Scientist: The target is a lumazine-binding protein from Pseudomonas, possibly just one domain of it: MSTPKSELLKVIQRYFDALYFGRSDWFNEIFHAEARLFSSTDDEFIMLDLPLYLERITRREAPAQRNDPRVDEIISLEMPTPTTAHVRVRDLYLPQSFVDDMTLIFLGDTWKIVSKVWHYEAA

The starting binder is an antibody Fv: VH: EVQLVQSGAEVKKPGESLKISCKGSGYTFTYSRIGWVRQMPGKGLEWMGDIFPLTLKAYYSEKFKVQVTISADKSISTAYLQWSSLKASDTAMYYCARRTVATFIGDDYWGQGTLVTVSS VL: DIVMTQTPLSLSVTPGQPASISCRSSQSVYYEEGFYNLHWYLQKPGQSPQLLIYEASFRYEGVPDRFSGSGSGTDFTLKISRVEAEDVGVYYCMQKLKYRKTFGQGTKVEIK

Predicted complex (target, then binder):
């Protein structure tokens, strides 16, 4: 029997795998279609919708193609209500380390990412 | 369609002030940066600075930092380049260009240019 | 400021022949996720500049596939596989790392 937390963790594992293998189709599964993604690292404001994010993933060389090491860390995970979650993760795209803040909604028997806010620094 | 329309050509004397404009249309003005580029007669392109209309924060090349002021009025989707005291050496073509905050594309739309002539 | 150095500064090409323009930066123009803030522009005679290549290697919409960009780190190249009469003008590389844009000196391409 799956639990709400175990289902959320499956989505987060899929997220890490999609990053590492460059799988935009897996991102399309776990992101809500209306998701928004933001960053202002070094005062460079970036605002993406899901299609633009998927395009970016498709265009870049995947970490797996470079045999990069993985640091797939859940920094925090909170499920304060039956339909809401917040997950903060750390992941790598060398030579940079990323912290991704994600908000998720439970909808249609699955968790969907509705927002991602990220910041990167030298790894 | 995205357009940048600049104010018309200017003929000025040394010491006069000038404010030229660049009006954007066909996109959300506050979701793009507007840059200013100088081209002196027969010379290459020089970036002068740009402004992010969302924050109204301007960024300047060190060469131009004290020579010009860059501003914007988001209510009319317009960016400005301004001199308090023109010099003959300011004779040039001035272009505006935009860069969207979907940031992977460079300056994809350019204004038609404003020719500024400063002569005694 | 990052200095962008183009070579050659002038290029005279027989129609239908290839052309290659080099751009070297004084420091890396790496941005994020394996991408470089290095762009190529063409200014045709009497016109505003137009974007050709963004992030070193991606053709802007409507740019013919005879144009290609490559490179990484500090060394970048624009190639025209077969130069046509409409390709005459001045080509500029430009970097925009941390809001500080700098252009190369320009490469004038002419038909011989």
């Amino acid at each position: 029997m799956s639990t709400p937390k175990s289902e959320l963790l499956k989505v987060i594992q899929r997220y890490f795998d999609a990053l590492y293998f460059g799988r935009s189709d897996w991102f399309n599964e776990i992101f809500h279609a209306e998701a928004r993604l933001f960053s202002s690292t070094d005062d460079e404001f970036i605002m993406l919708d899901l299609p633009l994010y998927l395009e970016r993933i498709t265009r870049r060389e995947a970490p797996a193609q470079r045999n990069d090491p993985r640091v797939d860390e859940i920094i925090s995970l909170e499920m304060p209500t039956p339909t809401t979650a917040h997950v903060r993760v750390r992941d790598l795209y060398l030579p940079q380390s990323f912290v991704d803040d994600m908000t998720l909604i439970f909808l249609g028997d699955t968790w969907k990412i509705v927002s991602k806010v990220w910041h990167y620094e030298a790894a | 369609e995205v357009q940048l329309v600049q104010s018309g050509a200017e003929v000025k004397k040394p010491g006069e002030s000038l404010k030229i404009s660049c009006k954007g249309s066909g996109y959300t003005f506050t979701y793009s940066r507007i840059g200013w580029v100088r081209q002196m007669p027969g010379k290459g392109l020089e970036w002068m600075g740009d402004i992010f209309p969302l924050t109204l924060k301007a960024y300047y090349s060190e060469k131009f930092k004290v020579q010009v002021t860059i501003s914007a009025d988001k209510s009319i989707s317009t960016a400005y380049l301004q001199w308090s005291s023109l010099k003959a050496s300011d004779t040039a073509m001035y272009y505006c260009a935009r860069r969207t905050v979907a940031t992977f594309i460079g300056d994809d739309y350019w204004g038609q240019g404003t020719l500024v002539t400063v002569s005694s | 400021d990052i200095v962008m150095t183009q070579t050659p500064l002038s290029l005279s090409v027989t129609p239908g022949q290839p052309a290659s323009i080099s751009c070297r930066s004084s420091q890396s123009v790496y941005y994020e996720e394996g991408f470089y803030n290095l762009h190529w522009y063409l200014q045709k005679p009497g016109q505003s500049p137009q974007l050709l290549i963004y992030e070193a290697s991606f053709r802007y919409e409507g740019v013919p596939d005879r144009f290609s960009g490559s490179g990484s780190g500090t060394d970048f190249t624009l190639k025209i596989s077969r130069v046509e009469a409409e390709d005459v003008g001045v080509y500029y590389c430009m970097q925009k790392l941390k809001y500080r844009k700098t252009f190369g000196q320009g490469t004038k391409v002419e038909i011989k």

What does the site look like?

Colleague: The target offers an acidic loop, Asp42 to Glu44, followed by a hydrophobic stretch, Phe45 to Leu48. It also presents a basic cluster of Arg56, Arg59 and Arg60, and a largely aromatic patch including Tyr93, Pro95, Phe98, Trp118 and Tyr120. I call antibody residues heavy or light, numbered sequentially along each chain. All the structures and binding changes here are computed predictions, not measurements.

Scientist: Does heavy Tyr31Asn together with heavy Phe52Leu make the antibody stick better?

Colleague: No, predicted binding stays roughly where it was. Heavy residue 31 rests against target Met47 before and after, and the leucine takes over the phenylalanine's contact with target Phe45. Neither contact seems to need an aromatic ring. The starting design remains the current lead.

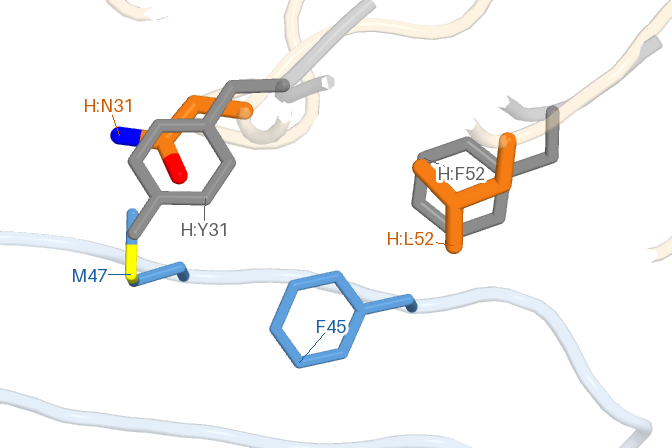
Heavy Tyr31Asn and Phe52Leu beside target Phe45 and Met47, with old side chains gray, new ones orange and target residues blue. Each close-up shows one of several predicted models, with close polar atoms joined by dashes; a bond that most other predictions lack is treated as absent in the text.

Scientist: Does light Phe35Asp hurt or help?

Colleague: It hurts predicted binding. The phenylalanine, in CDR-L1, lies against target Arg56, Arg59 and Arg60. Aspartate might look like a natural partner for them, but arginines also offer flat faces and aliphatic stems that a broad ring can cover. Losing that cover may be the cost, though the variant's structure is too uncertain to say where the aspartate goes.

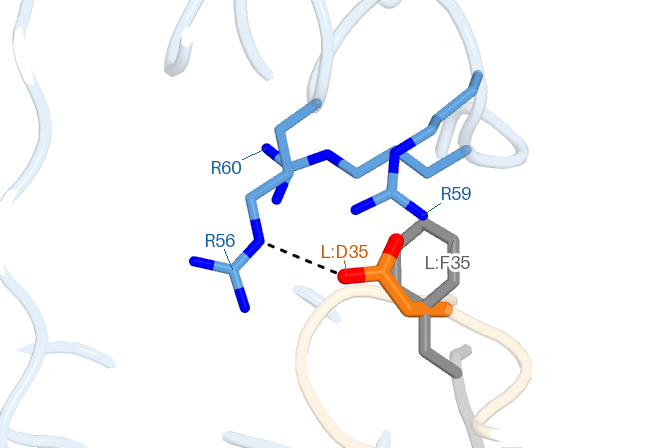
Light Phe35Asp with target Arg56, Arg59 and Arg60.

Scientist: Is light Tyr30Thr a gain-of-affinity mutation?

Colleague: No, it sharply reduces predicted affinity. This CDR-L1 tyrosine sits against target Pro95, and aromatic rings pair well with proline. Threonine is probably too short to supply that surface, but its contacts cannot be modelled reliably.

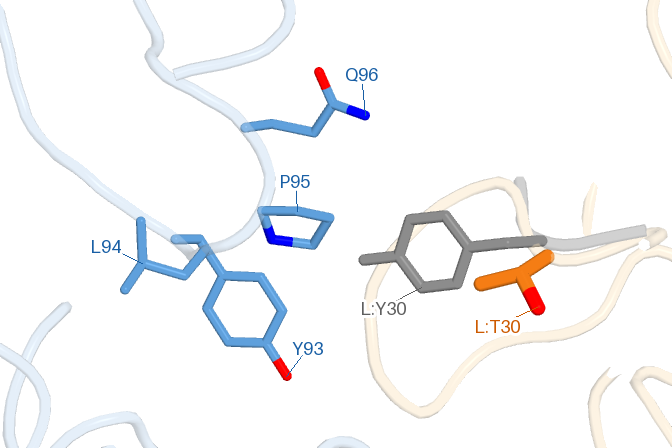
Light Tyr30Thr with target Tyr93, Leu94, Pro95 and Gln96.

Scientist: Is the interaction likely to be reinforced by heavy Phe52Ser plus light Glu33Tyr?

Colleague: No, it is predicted to be undermined. In the current lead, light Glu33 forms salt bridges with target Arg56 and Arg60, and touches target Tyr93, to which its backbone also hydrogen bonds. Heavy Phe52 meets target Phe45. The mutations remove both a complementary charge and a hydrophobic surface. Either could matter, and there is no dependable structure of the variant to consult.

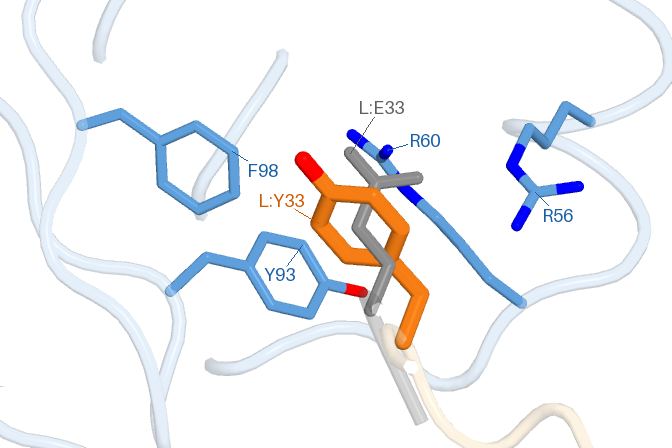
Light Glu33Tyr with target Arg56, Arg60, Tyr93 and Phe98.

Scientist: Does heavy Arg33Tyr give a tighter hold on the target?

Colleague: Yes, it greatly improves predicted binding. The arginine, in CDR-H1, makes a salt bridge with target Glu44 and a hydrogen bond to the backbone of target Asp43. Tyrosine instead bonds to the backbone of target Phe45. Around it, light Lys96 picks up the salt bridge to Glu44 and heavy Tyr59 the bond to the Asp43 backbone.

So the acidic loop keeps partners while another backbone bond is added. That apparently outweighs two drawbacks: heavy Asp50 comes close to the like-charged target Glu44, and light Glu33 loses its bridge to target Arg56. This variant becomes the current lead.

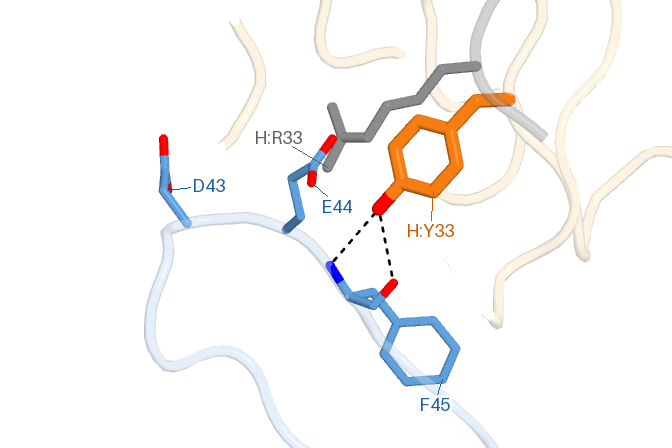
Heavy Arg33Tyr with target Asp43, Glu44 and Phe45.

Scientist: Say whether light Glu32Phe hurts or helps.

Colleague: It helps, by the prediction. In the current lead this CDR-L1 glutamate lies against target Phe98 and Tyr120. Phenylalanine keeps both and also packs against target Ile46 and Trp118. A ring plausibly suits these hydrophobic surroundings better than a carboxylate, which is costly to take out of water.

Elsewhere, light Tyr31 gains a hydrogen bond to target Glu44, and heavy Asp50 no longer crowds that charge. Heavy Phe104 trades target Leu52 for Ile46, and heavy Tyr59 moves its bond from the backbone to the side chain of target Asp43. The mutation joins heavy Arg33Tyr in the current lead.

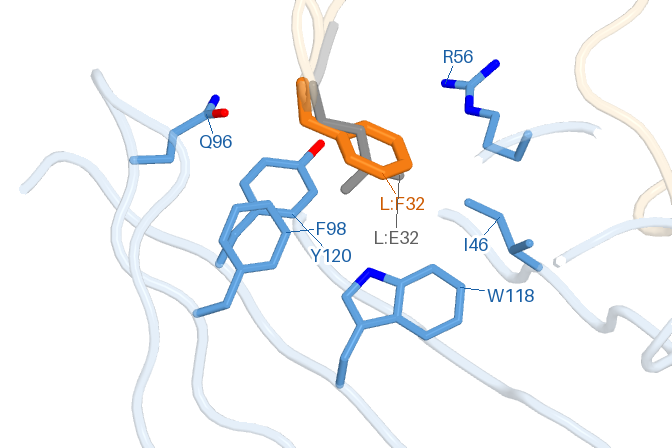
Light Glu32Phe with target Ile46, Phe98, Trp118 and Tyr120 among its surroundings.

Scientist: Does heavy Phe52Leu on its own raise affinity?

Colleague: No, predicted affinity is essentially unchanged. Either side chain at this CDR-H2 position meets target Phe45. Heavy Leu54 now joins that contact, while light Glu33 loses touch with target Phe98. Leucine seems an adequate hydrophobic substitute, but the current lead keeps phenylalanine.

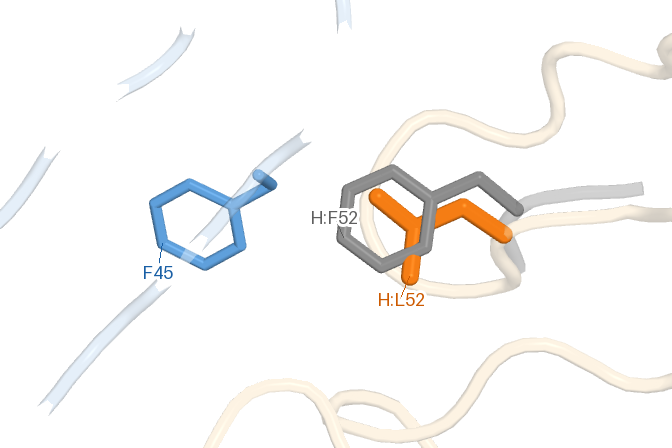
Heavy Phe52Leu with target Phe45.

Scientist: Would light Tyr31Glu reinforce the interaction?

Colleague: No, it is expected to undermine it severely. The tyrosine, in CDR-L1, leans on target Glu44 and hydrogen bonds to it. Glutamate retains only the position's backbone bond to target Gln96. Nearby, light Glu33 loses its packing against target Arg60 and its backbone bond to target Tyr93. My inference is that an acid is unwelcome near Glu44 and unsettles the antibody loop.

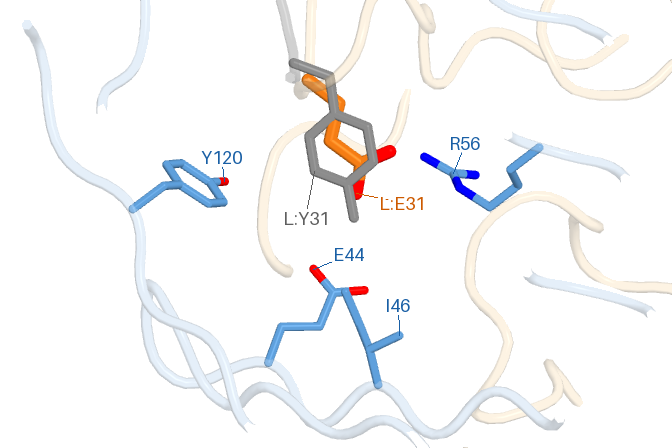
Light Tyr31Glu with target Glu44, Ile46, Arg56 and Tyr120.

Scientist: Does the antibody stick better with heavy Tyr33Ile?

Colleague: No, predicted binding gets worse. Isoleucine has no hydroxyl to offer the backbone of target Phe45 and finds no lasting contact. The salt bridge from light Lys96 to target Glu44 also goes, and a new one from light Lys98 to target Asp42 apparently fails to compensate. Tyrosine's reach and polar tip seem to matter, beyond simply removing the original positive charge.

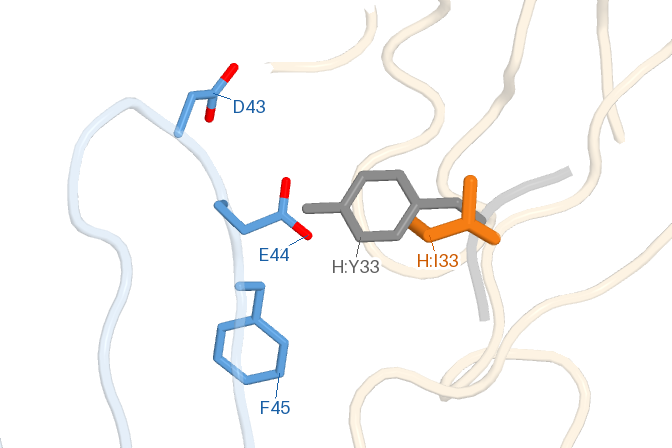
Heavy Tyr33Ile with target Asp43, Glu44 and Phe45.

Scientist: Do heavy Tyr31Gly and light Tyr99His together help or hurt?

Colleague: They hurt computed binding. Glycine gives up the contact with target Met47. In CDR-L3, light Tyr99 only grazes target Asp42, whereas histidine bonds to the backbone of target Asp43 and rests on Glu44. Meanwhile light Tyr31 loses its hold on that glutamate, and light Glu33 its packing against target Arg60. Glycine may loosen CDR-H1, or histidine may displace a better partner; this pair cannot tell us which.

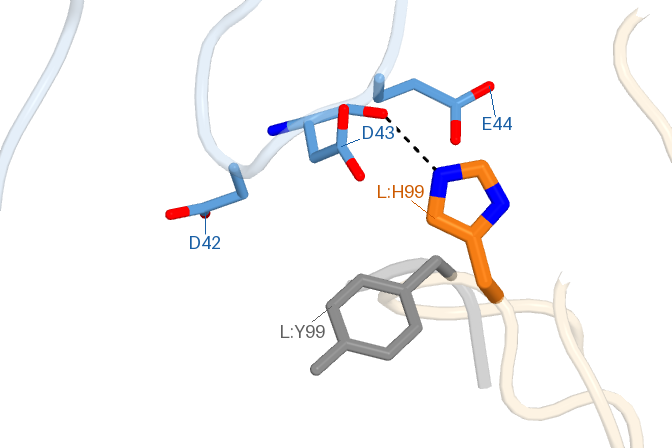
Light Tyr99His with target Asp42, Asp43 and Glu44.

Scientist: Is there an affinity gain from heavy Phe52Leu with heavy Ala102Thr?

Colleague: No, modelled affinity is about the same. Leucine again meets target Phe45, joined by heavy Leu54. At heavy position 102, in CDR-H3, alanine and threonine both merely brush target Met47, Leu48 and Leu52, so the extra atoms seem to find little to do. The current lead stands.

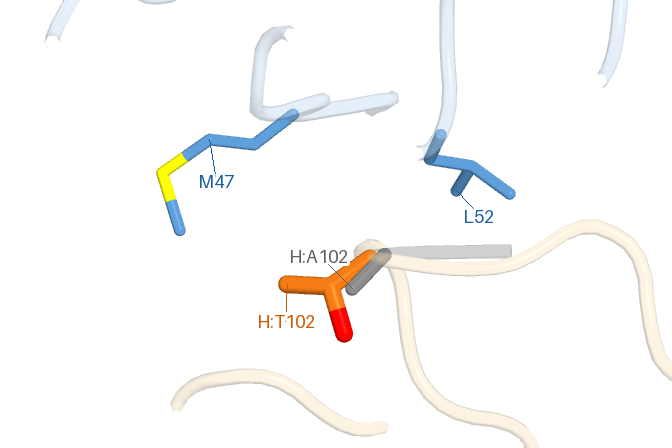
Heavy Ala102Thr with target Met47 and Leu52.

Scientist: Is light Lys96Asp likely to strengthen the interaction?

Colleague: No, it is predicted to weaken it. This CDR-L3 lysine forms a salt bridge with target Glu44, while aspartate, shorter and negative, makes no stable contact. Light Tyr99 gains contacts with target Asp43 and Glu44, and light Glu33 slips off target Phe98. Reversing a charge that complements the acidic loop is the likeliest cause.

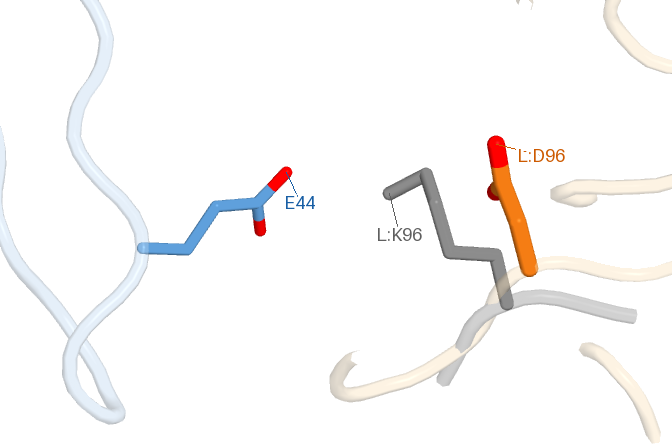
Light Lys96Asp with target Glu44.

Scientist: Does heavy Ala102Thr combined with light Tyr99Met make it stick better?

Colleague: Yes, predicted binding improves. The threonine, like alanine, only skims target Met47, Leu48 and Leu52. Methionine exchanges the tyrosine's glancing contact with target Asp42 for packing against Glu44, perhaps because its flexible chain fits along the glutamate's stem. That points toward methionine, especially as threonine brings no gain alongside heavy Phe52Leu, but neither is seen alone. Both enter the current lead.

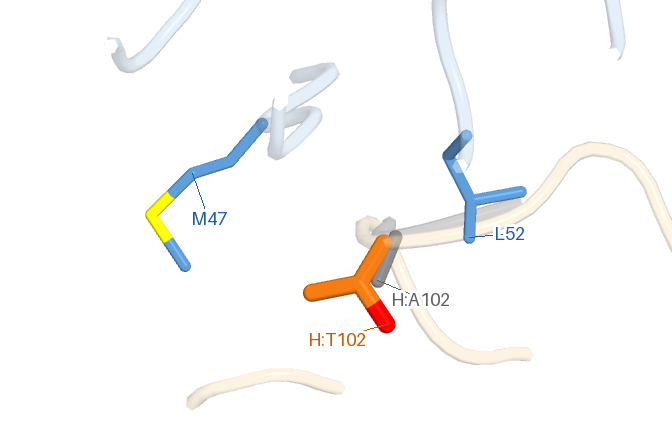
Heavy Ala102Thr beside target Met47 and Leu52.

Scientist: Does heavy Phe104Trp hurt or help?

Colleague: Neither, as predicted. Both rings at this CDR-H3 position lie against target Ile46, Leu48 and Arg56, though with tryptophan light Glu33 loses contact with target Phe98. There seems to be room for the larger ring but no new partner for it, so phenylalanine stays.

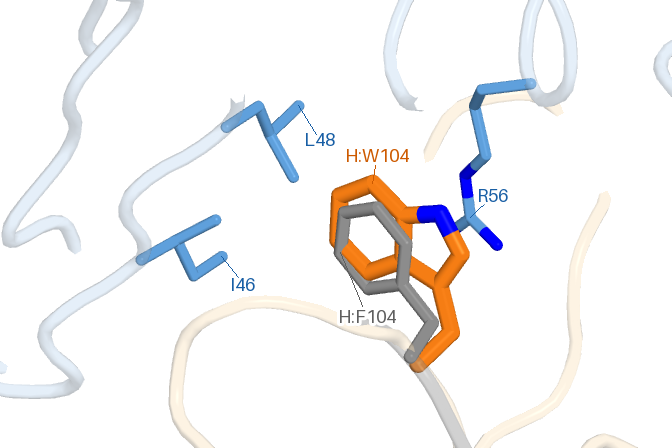
Heavy Phe104Trp with target Ile46, Leu48 and Arg56.

Scientist: Is heavy Thr102Ser a gain-of-affinity mutation?

Colleague: No, expected affinity is about level. Serine has the same marginal contact with target Met47, Leu48 and Leu52, suggesting that threonine's methyl group contributes little. The current lead retains threonine.

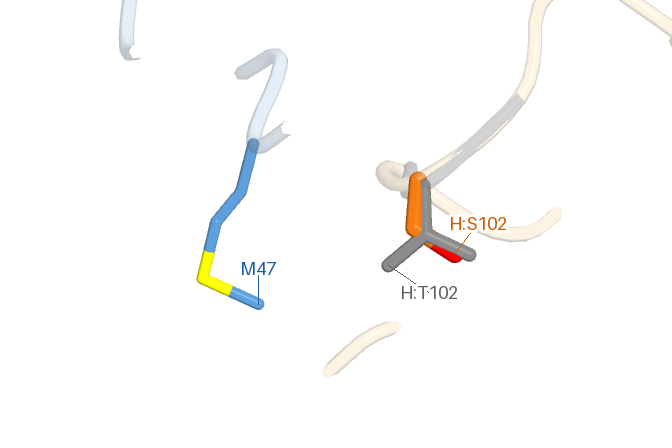
Heavy Thr102Ser with target Met47.

Scientist: Would heavy Tyr31Asn alone reinforce the interaction?

Colleague: No, the prediction leaves it much as it is. Tyrosine rests on target Met47 and asparagine scarcely reaches it, so close packing there appears dispensable. The mutation is not carried forward.

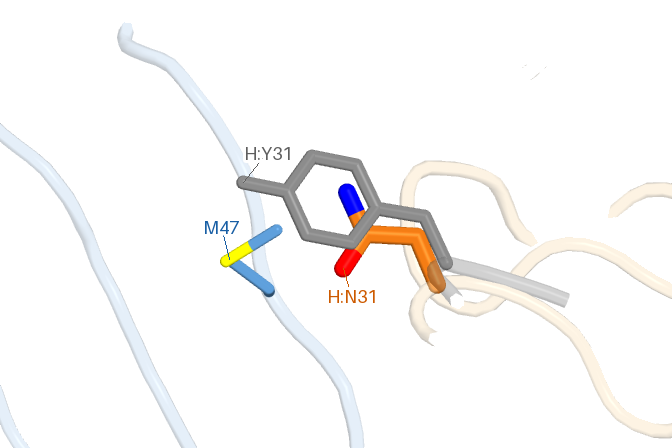
Heavy Tyr31Asn with target Met47.

Scientist: Which design comes out best overall?

Colleague: The one carrying heavy Arg33Tyr and Ala102Thr with light Glu32Phe and Tyr99Met. It is predicted to bind far better than the start, and its interface is modelled with confidence. Its sequence is: VH: EVQLVQSGAEVKKPGESLKISCKGSGYTFTYSYIGWVRQMPGKGLEWMGDIFPLTLKAYYSEKFKVQVTISADKSISTAYLQWSSLKASDTAMYYCARRTVTTFIGDDYWGQGTLVTVSS VL: DIVMTQTPLSLSVTPGQPASISCRSSQSVYYFEGFYNLHWYLQKPGQSPQLLIYEASFRYEGVPDRFSGSGSGTDFTLKISRVEAEDVGVYYCMQKLKMRKTFGQGTKVEIK

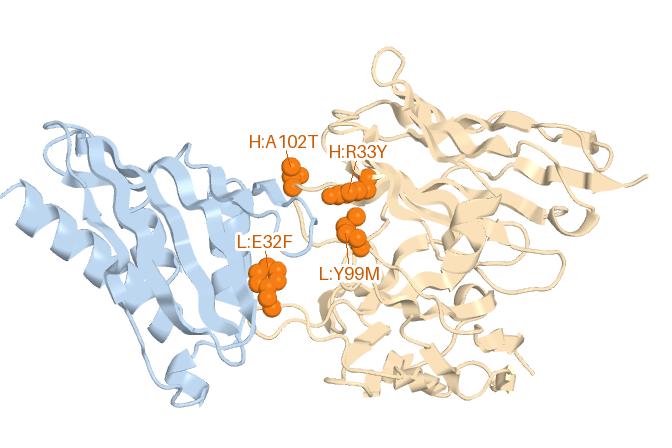
The whole final complex, with the target pale blue, the antibody pale orange and side chains that differ from the start as orange spheres.

Scientist: What does this target want from a binder?

Colleague: The predictions favor an aromatic-rich CDR-L1: light Tyr30 against target Pro95, light Tyr31 bonded to target Glu44, light Phe32 among target Ile46, Phe98, Trp118 and Tyr120, and light Phe35 across the target's arginines. In the best design, light Glu33 and Glu55 also pair with target Arg60 and Arg56, respectively.

Around the acidic loop, they favor tyrosine at heavy 33, reaching the backbone of target Phe45, and a positive charge at light 96 for target Glu44. Methionine at light 99 is favored in company with a small residue at heavy 102. The hydrophobic stretch is more permissive, accepting phenylalanine or leucine at heavy 52, phenylalanine or tryptophan at heavy 104, and tyrosine or asparagine at heavy 31.

They argue against swapping the CDR-L1 rings for small or acidic residues, putting isoleucine at heavy 33, or placing acids near target Glu44. Charge matching alone is a poor guide here: at both heavy 33 and light 35, a ring is predicted to do better than a residue opposite in charge to the nearby target surface.